Nanobody mutations against the GlcG protein

The target is the GlcG protein from Pseudomonadota.

Target sequence: MTDDDVKAMAAAAEAHAREHHWNVTIAIVDDGGHLLHLHRLEGAGASTAEMATGKARTAVLGRRETKVYEDTIKQGRTAFLSAPLTAMLEGGVPIFVGADIVGAVGVSGVKSEQDAQIARAGIAALGIENV

Starting nanobody, numbered sequentially rather than by an antibody scheme: QVQLQESGGGLVQAGGSLRLSCTTSGLTFGGYRVSWFRQAPGEEREFVGAIYASGVVTDYADSVKGRFTISRDNAKNTFYLQMNSLKTEDTAVYYCAARRALVRDRSESYYYWGQGTQVTVSS

Structure prediction before any mutation:
């Protein structure tokens, strides 16, 4: 991912959050789960910085929306609590180009569905098909 | 194969307007970033601005902010540069260029270039 692509996704996610008056942290990571962008909007709780980062990292390493892990645990497969992944909570969305994972966006600070909506709005800025 | 062709260049008076077009072929649906660049004689190429396949536009170069607007048509094969309040320093060859958005490897981040179109702004 280039700096310009990261900036475009970050700006679109932030604009979506501000349009709805949602105070969140937005994190973007590369295909190895390493941080490329982190912005805690004014009014977002301090814990959201680590939560957004963890959601992004778990989404890219697991190659899944983090909602999948939340739902799996909620449905009774508590063995997933021993997995070496963090922030298994909705709001992390992986980015694919075809079959290739290139990174992820993680968002935290509002309802989990809204967190994921912000992440998807960021990814949609690039006009790629596989979100 | 990706191909780009600029058109709409010409001679225009200072304070006037001009619209450049970039017709594209071979771009796969989505996943490209189309940029406008310009180069005056004896100078280095200058980034003007870019648009993603979604229609999202990047920040413009400071020298053109508020005067230039990038857009695309609904058919996704043509991109535009609207130039208003033109100045003599806007005189240059204007290029459109495309690269893939989101690549795994920098070797995949190369630009496909158009041939360029001349814009001349007279006082």
């Amino acid at each position: 991912m280039t700096d310009d692509d990261v900036k475009a996704m970050a700006a679109a996610a932030e604009a979506h959050a501000r349009e709805h008056h949602w105070n969140v942290t937005i994190a973007i990571v590369d295909d190895g789960g390493h941080l490329l962008h982190l912005h805690r909007l004014e009014g977002a709780g301090a814990s959201t910085a680590e939560m957004a980062t963890g959601k992004a990292r778990t989404a890219v390493l697991g190659r899944r929306e983090t909602k999948v892990y939340e739902d799996t645990i909620k449905q009774g497969r508590t063995a997933f609590l021993s997995a070496p992944l963090t922030a298994m909570l909705e709001g992390g969305v992986p980015i694919f180009v075809g079959a290739d994972i290139v990174g992820a966006v993680g968002v935290s600070g509002v309802k989990s569905e809204q967190d994921a909506q912000i992440a998807r709005a960021g990814i949609a800025a690039l006009g790629i098909e596989n979100v | 194969q990706v191909q780009l062709q600029e058109s709409g260049g010409g001679l225009v008076q200072a304070g006037g307007s001009l619209r450049l077009s970039c017709t594209t072929s071979g771009l796969t649906f989505g996943g490209y970033r189309v940029s406008w660049f310009r180069q005056a004689p004896g100078e280095e190429r200058e980034f003007v601005g870019a648009i993603y396949a979604s229609g999202v536009v990047t920040d413009y170069a400071d020298s053109v902010k508020g005067r230039f607007t990038i857009s695309r048509d609904n058919a996704k094969n043509t991109f535009y540069l609207q130039m208003n309040s033109l100045k003599t320093e806007d005189t240059a060859v204007y290029y459109c260029a495309a690269r893939r958005a989101l690549v795994r490897d920098r070797s995949e981040s190369y630009y496909y270039w158009g041939q360029g179109t001349q814009v001349t702004v007279s006082s």

Every structure and binding verdict here comes from computation, not experiment.

What is the verdict on changing the nanobody's Leu102 to Phe in CDR3: tighter, looser or the same predicted binding?

Prediction: Looser. Leu102 nestles among the target's Met1, Val97, Val102, Leu126 and Ile128, and its backbone hydrogen-bonds to target Asp5. The mutant cannot be placed reliably, so it is only an inference that the ring is too bulky for this hydrophobic patch. The starting design remains the current lead.

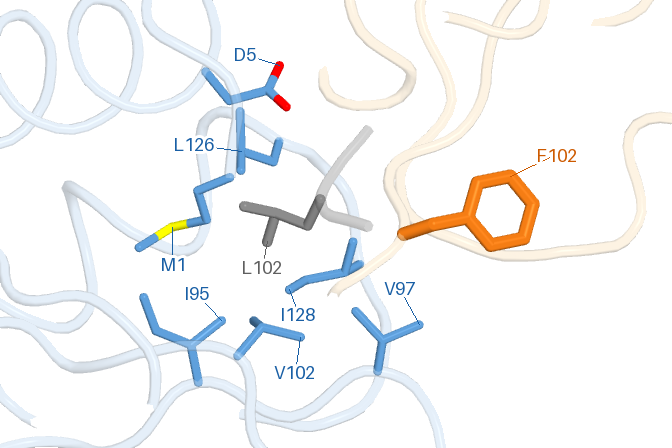
Leu102 to Phe, laid onto the earlier pose, with the old side chain gray, the new one orange and target residues including Met1, Val97 and Leu126 blue. Throughout, dashed lines are the polar contacts of just the one model drawn; only those that persist from model to model count as bonds in the text.

Evaluate Ser109 to Ala in CDR3: is the predicted binder better, worse or equivalent?

Prediction: Equivalent. Serine only grazes target Thr2, and alanine makes no lasting contact, so the hydroxyl appears to contribute little. The mutation is not kept.

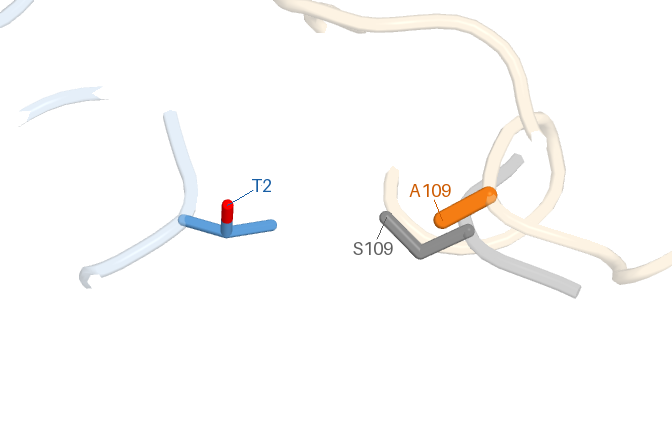
Ser109 to Ala, shown with target Thr2.

How does the CDR3 mutant Arg104 to Lys compare with the current lead in predicted affinity?

Prediction: It matches the lead closely. Arginine rests against target Asp100 and forms a salt bridge with it, while lysine does the same with target Asp31. Trading one charge pair for another may explain the even result. The lead is unchanged.

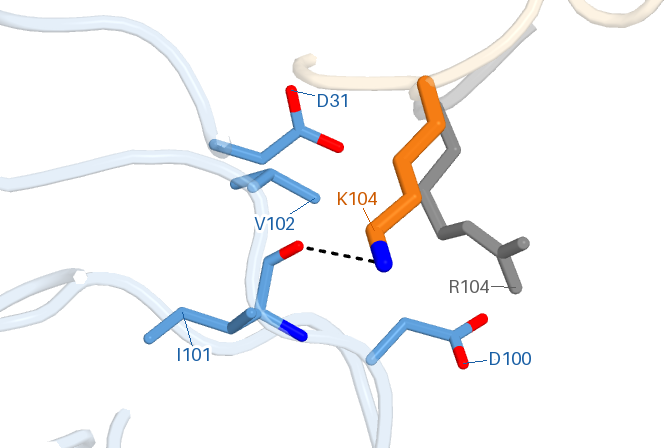
Arg104 to Lys, with target Asp31, Asp100, Ile101 and Val102.

Is there any predicted binding penalty from Ala53 to Leu in CDR2?

Prediction: Yes, a penalty. Alanine brushes the target's Leu126 and Gly127, whereas leucine, despite its longer reach, finds no stable contact. Its shape may suit this spot poorly, and alanine stays.

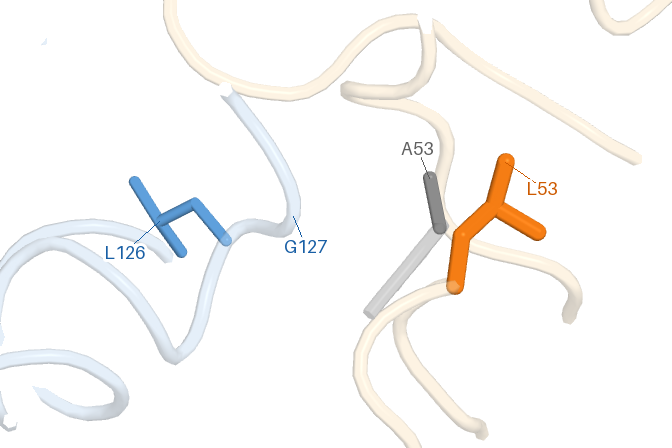
Ala53 to Leu, with target Leu126 and Gly127.

Is modelled binding tighter, looser or the same with Leu102 to Ile in CDR3?

Prediction: Looser. Isoleucine still meets the target's Met1, Val97, Val102 and Leu126, but loses the contact with Ile128 and the backbone hydrogen bond to Asp5. The two side chains are isomers, which points to shape: branching next to the backbone may shift how the loop sits. Leucine is retained.

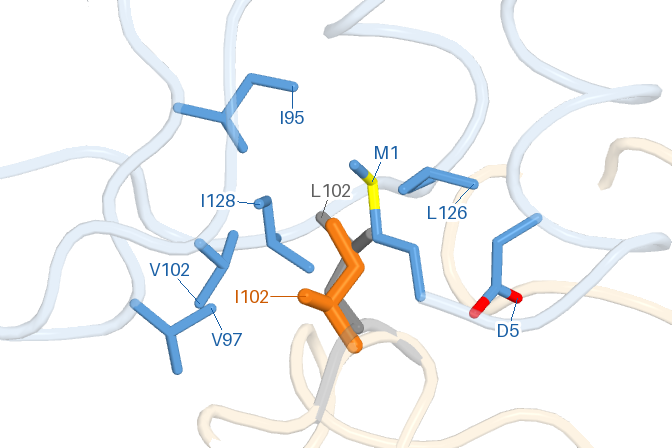
Leu102 to Ile, with target residues including Asp5, Val97 and Ile128.

Does Thr58 to Ile in CDR2 give a better, worse or equivalent predicted binder?

Prediction: A worse binder. Thr58 has no consistent partner on the target, and the mutant's placement is uncertain, so contacts do not explain the result. The current lead stands.

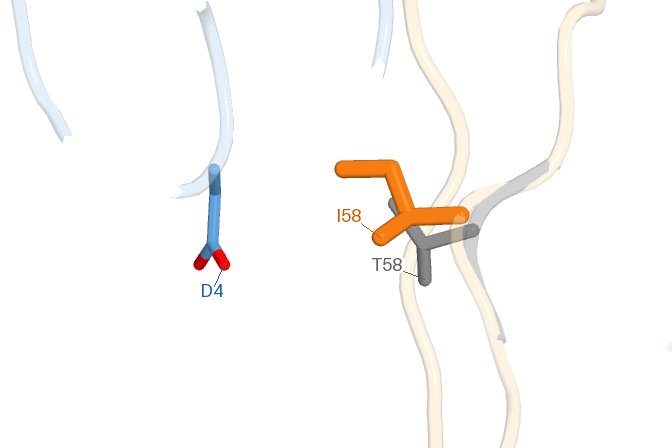
Thr58 to Ile, shown with target Asp4.

Where does the CDR2 mutant Ala53 to Ile stand against the current lead in expected affinity?

Prediction: About level with it. Alanine's faint touch on target Leu126 and Gly127 becomes firmer packing against Gly127, and the nanobody's Arg104 also reaches target Val102. The added contact brings no clear benefit, and the mutation is left behind.

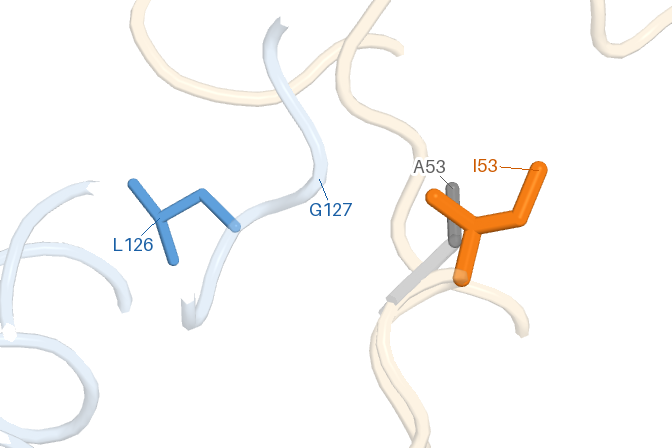
Ala53 to Ile, with target Leu126 and Gly127.

Does Arg99 to Leu in CDR3 carry any computed binding penalty?

Prediction: Yes, it does. Arg99 lies against target Thr2, hydrogen-bonds to it and forms a salt bridge with target Asp5. Leucine, neutral and nonpolar, keeps none of this, which probably accounts for the loss. The nanobody's Arg104 also switches its salt bridge from target Asp100 to Asp31. Arg99 stays.

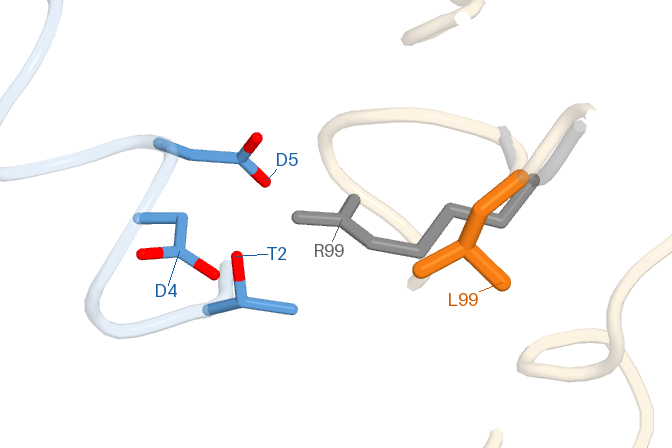
Arg99 to Leu, with target Thr2, Asp4 and Asp5.

What is the verdict on Ala101 to Asn in CDR3: tighter, looser or the same predicted binding?

Prediction: Looser. Alanine makes only glancing contact with target Asp5, and the mutant yields no dependable binding arrangement. A larger, polar side chain might disturb the nanobody's neighbouring Leu102, but the contacts cannot confirm that. The lead keeps alanine.

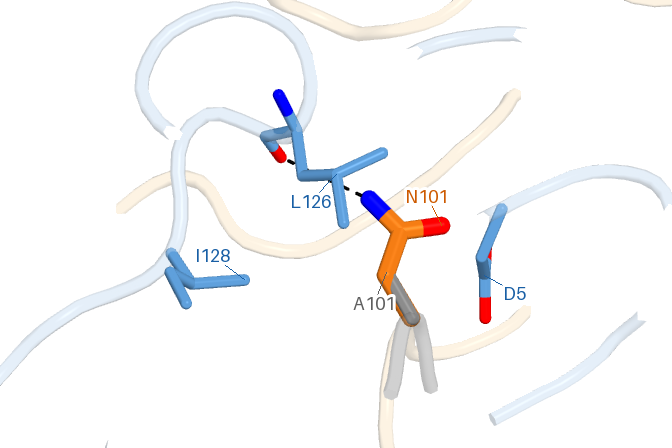
Ala101 to Asn, with target Asp5, Leu126 and Ile128.

Evaluate Tyr52 to His in CDR2: is the modelled binder better, worse or equivalent?

Prediction: A far worse binder. Tyr52 hydrogen-bonds to target Asp5 and to the backbone of Asp4, while lying against the target's Asp5, Ala8 and Leu126. The mutant has no trustworthy pose, but the shorter histidine plausibly cannot span both the polar and the nonpolar partners. Tyrosine is retained.

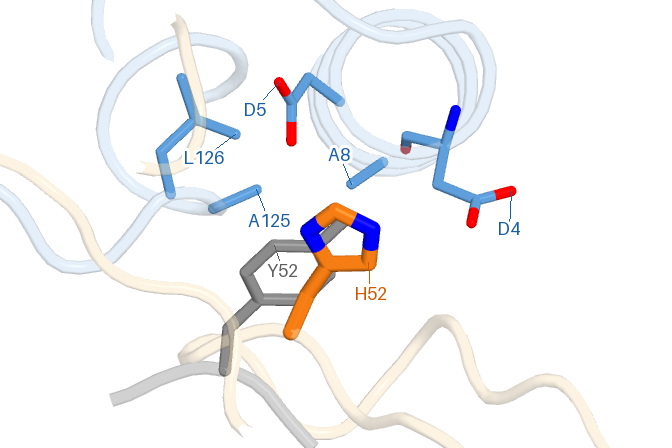
Tyr52 to His, with target residues including Asp4, Asp5, Ala8 and Leu126.

How does the CDR2 mutant Ser54 to Phe compare with the current lead in predicted affinity?

Prediction: It falls far short. Serine sits against target Ala125, near the end of a helix, and hydrogen-bonds to its backbone. Phenylalanine has no hydroxyl for that bond and may crowd the helix, though the mutant's position is too uncertain to tell. Serine stays.

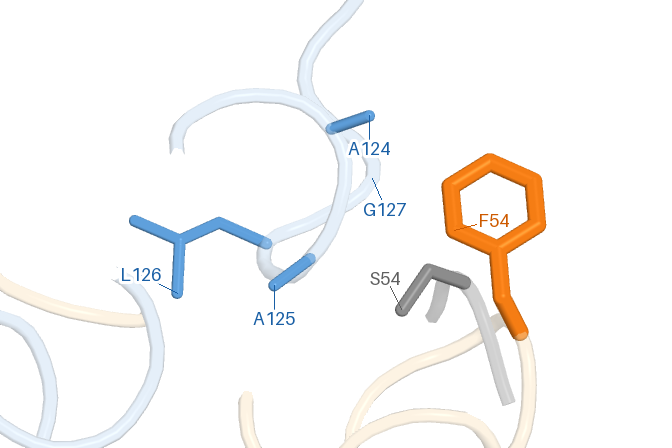
Ser54 to Phe, laid onto the earlier pose, with target Ala124, Ala125, Leu126 and Gly127.

Is there any predicted binding penalty from Ala53 to Thr in CDR2?

Prediction: None; it is a bonus. Threonine skims target Leu126 and Gly127 just as alanine does, so the contacts leave the gain unexplained. With leucine worse and isoleucine level, one possible reading is that this position suits a compact side chain branched near the backbone. This mutant becomes the current lead.

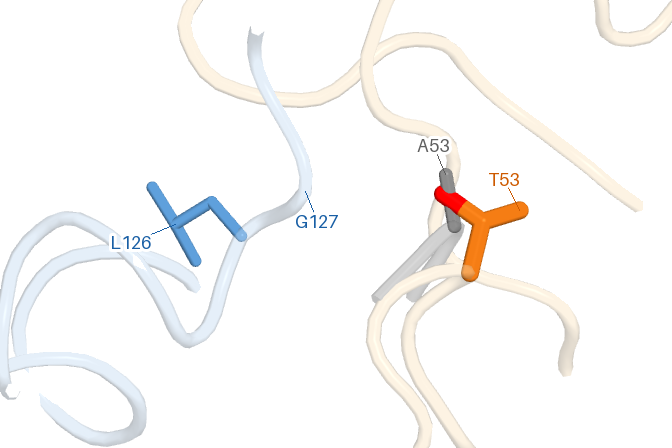
Ala53 to Thr, with target Leu126 and Gly127.

Is modelled binding tighter, looser or the same with Arg104 to Gly in CDR3?

Prediction: Tighter. The packing and salt bridge with target Asp100 disappear, and glycine only brushes target Met1 and Thr2. Elsewhere in the nanobody, Leu102 adds packing against target Asp5 and Val97, Arg106 gains a salt bridge with target Asp3, and Tyr52 stops packing against Asp5. Since lysine makes little difference, replacing a long side chain with flexible glycine may be what lets the loop settle better. Gly104 joins Thr53 in the current lead.

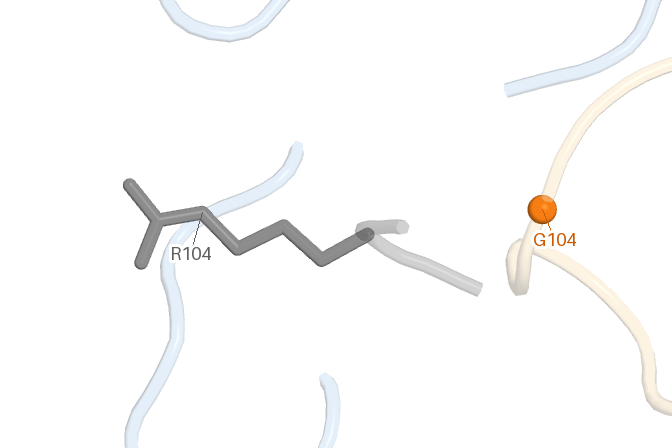
Arg104 to Gly, with the old binder laid onto the new pose and no target residue near enough to draw.

Does Val57 to Tyr in CDR2 give a better, worse or equivalent predicted binder?

Prediction: A better binder. Valine has no lasting contact, whereas tyrosine lies against Ala8 and Ala11 on a target helix. Those small side chains probably leave a flat nonpolar face that suits a ring. The nanobody's Asp59 also gains a salt bridge with target Lys7. Tyr57 is carried forward with Thr53 and Gly104.

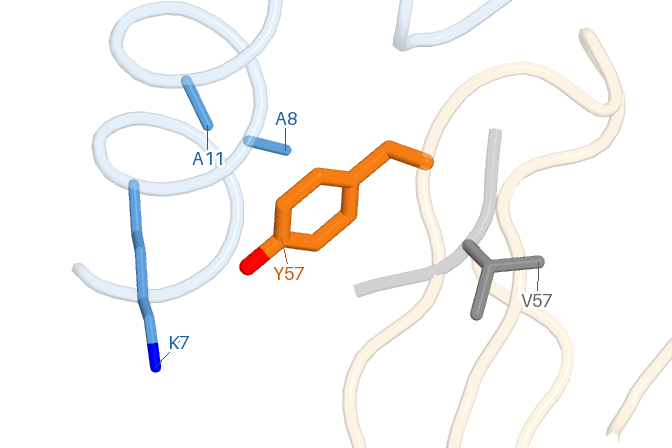
Val57 to Tyr, with target Lys7, Ala8 and Ala11.

When Leu102 to Phe is made in CDR3 of this lead, how does the expected affinity compare?

Prediction: It falls far short of the lead. Phenylalanine keeps leucine's hydrophobic partners and the backbone hydrogen bond to target Asp5, and it reaches target Ile95, but it no longer packs against Asp5. The nanobody's Phe29 and Thr53 gain hydrogen bonds to the target backbone at Glu129 and Leu126, respectively, and Arg99 gains a salt bridge with Asp5. These contacts do not explain so large a drop, although the setbacks with both phenylalanine and isoleucine suggest a patch fitted to leucine's shape. Leu102 stays.

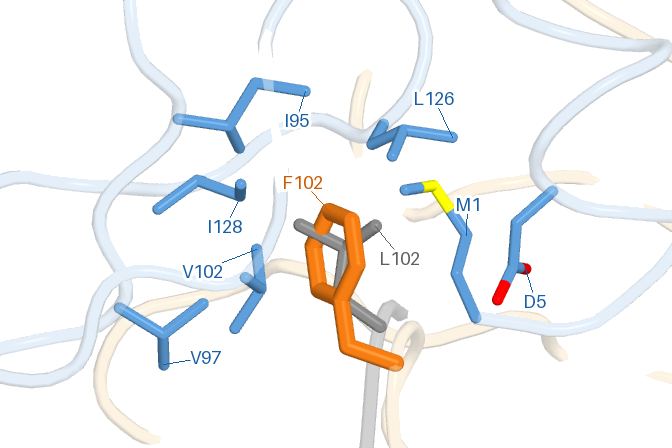
Leu102 to Phe, with target residues including Met1, Asp5, Ile95 and Leu126.

Does Ser54 to Leu in CDR2 carry any computed binding penalty?

Prediction: Yes, a penalty. Leucine leans on target Gly127, giving up serine's packing and hydrogen bond at target Ala125. Both replacements tried here are larger and lack a hydroxyl, so size, the lost bond or both may be responsible. The lead keeps serine.

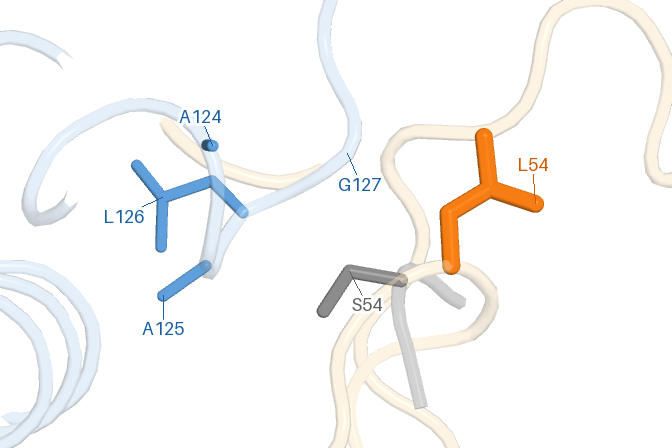
Ser54 to Leu, with target Ala124, Ala125, Leu126 and Gly127.

What is the verdict on Tyr32 to Val in CDR1: tighter, looser or the same predicted binding?

Prediction: About the same. Either side chain makes only marginal contact with target Leu126, suggesting that the ring does little at the interface. The mutation is not adopted.

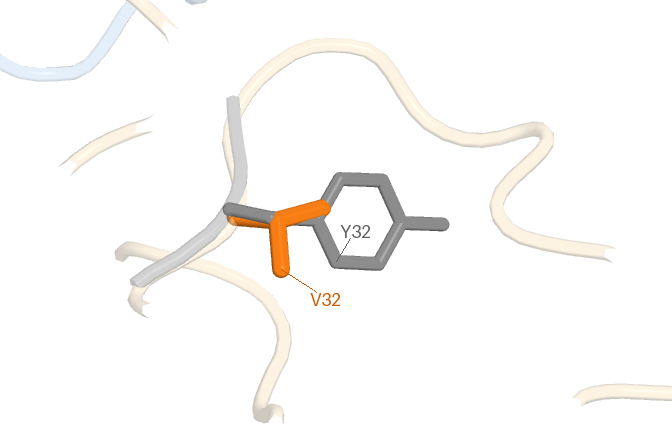
Tyr32 to Val, with no target residue near enough to draw.

Evaluate Arg33 to Asn in CDR1: is the predicted binder better, worse or equivalent?

Prediction: A worse binder. Arg33 lies along target Asp4 and forms a salt bridge with it, while the shorter, neutral asparagine hardly reaches it. The nanobody's Tyr57 picks up contact with target Lys7, and Arg99 packs against and hydrogen-bonds to target Thr2, but these apparently do not make up for the lost charge pair. Arg33 stays.

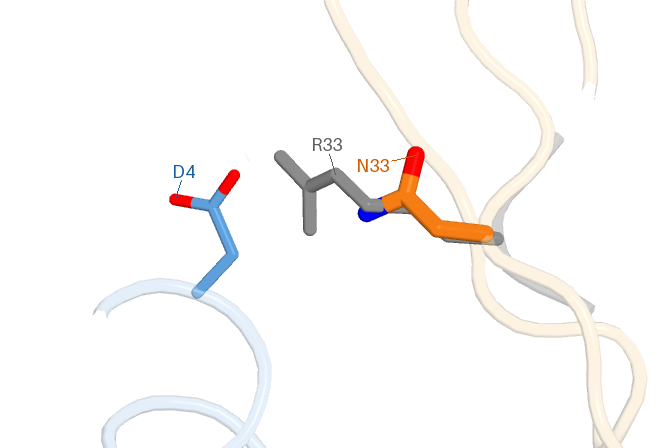
Arg33 to Asn, shown with target Asp4.

The best design overall carries Ala53 to Thr, Val57 to Tyr and Arg104 to Gly. It is predicted to bind far better than the starting nanobody, and its interface is modelled with confidence.

Final sequence: QVQLQESGGGLVQAGGSLRLSCTTSGLTFGGYRVSWFRQAPGEEREFVGAIYTSGVYTDYADSVKGRFTISRDNAKNTFYLQMNSLKTEDTAVYYCAARRALVGDRSESYYYWGQGTQVTVSS

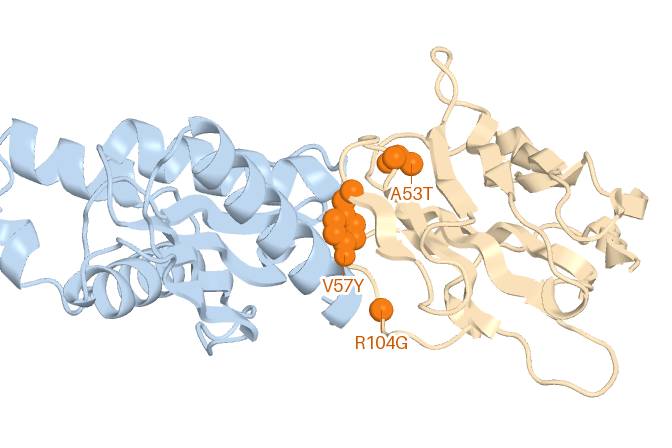
The whole final complex, with the target pale blue, the nanobody pale orange and the side chains that differ from the start as orange spheres.

Against this target, the predictions favor leucine at nanobody position 102, filling the hydrophobic patch of target Met1, Val97, Val102, Leu126 and Ile128, with a small Ala101 beside it against Leu126. In CDR2 they favor Tyr52 for hydrogen bonds at target Asp4 and Asp5, a compact threonine at 53, a small hydrogen-bonding Ser54 that joins Val56 against target Ala125, and Tyr57 over target Ala8 and Ala11.

They also favor positive charge facing the target's acidic N-terminal stretch. In the final model the nanobody's Arg33 and Arg106 both pair with target Asp4, while its Asp59 pairs with target Lys7 despite lying near the like-charged Asp4. Arginine is preferred to leucine at 99, although it is not among the final design's main contacts. At 104, glycine is preferred even at the cost of a salt bridge.

The changes to avoid, on these predictions, are phenylalanine or isoleucine at 102, bulky nonpolar side chains at 54, histidine at 52, leucine at 53 or 99, isoleucine at 58, and asparagine at 33 or 101. Extra contacts alone do not ensure better predicted binding, and the fit of each side chain appears to matter more.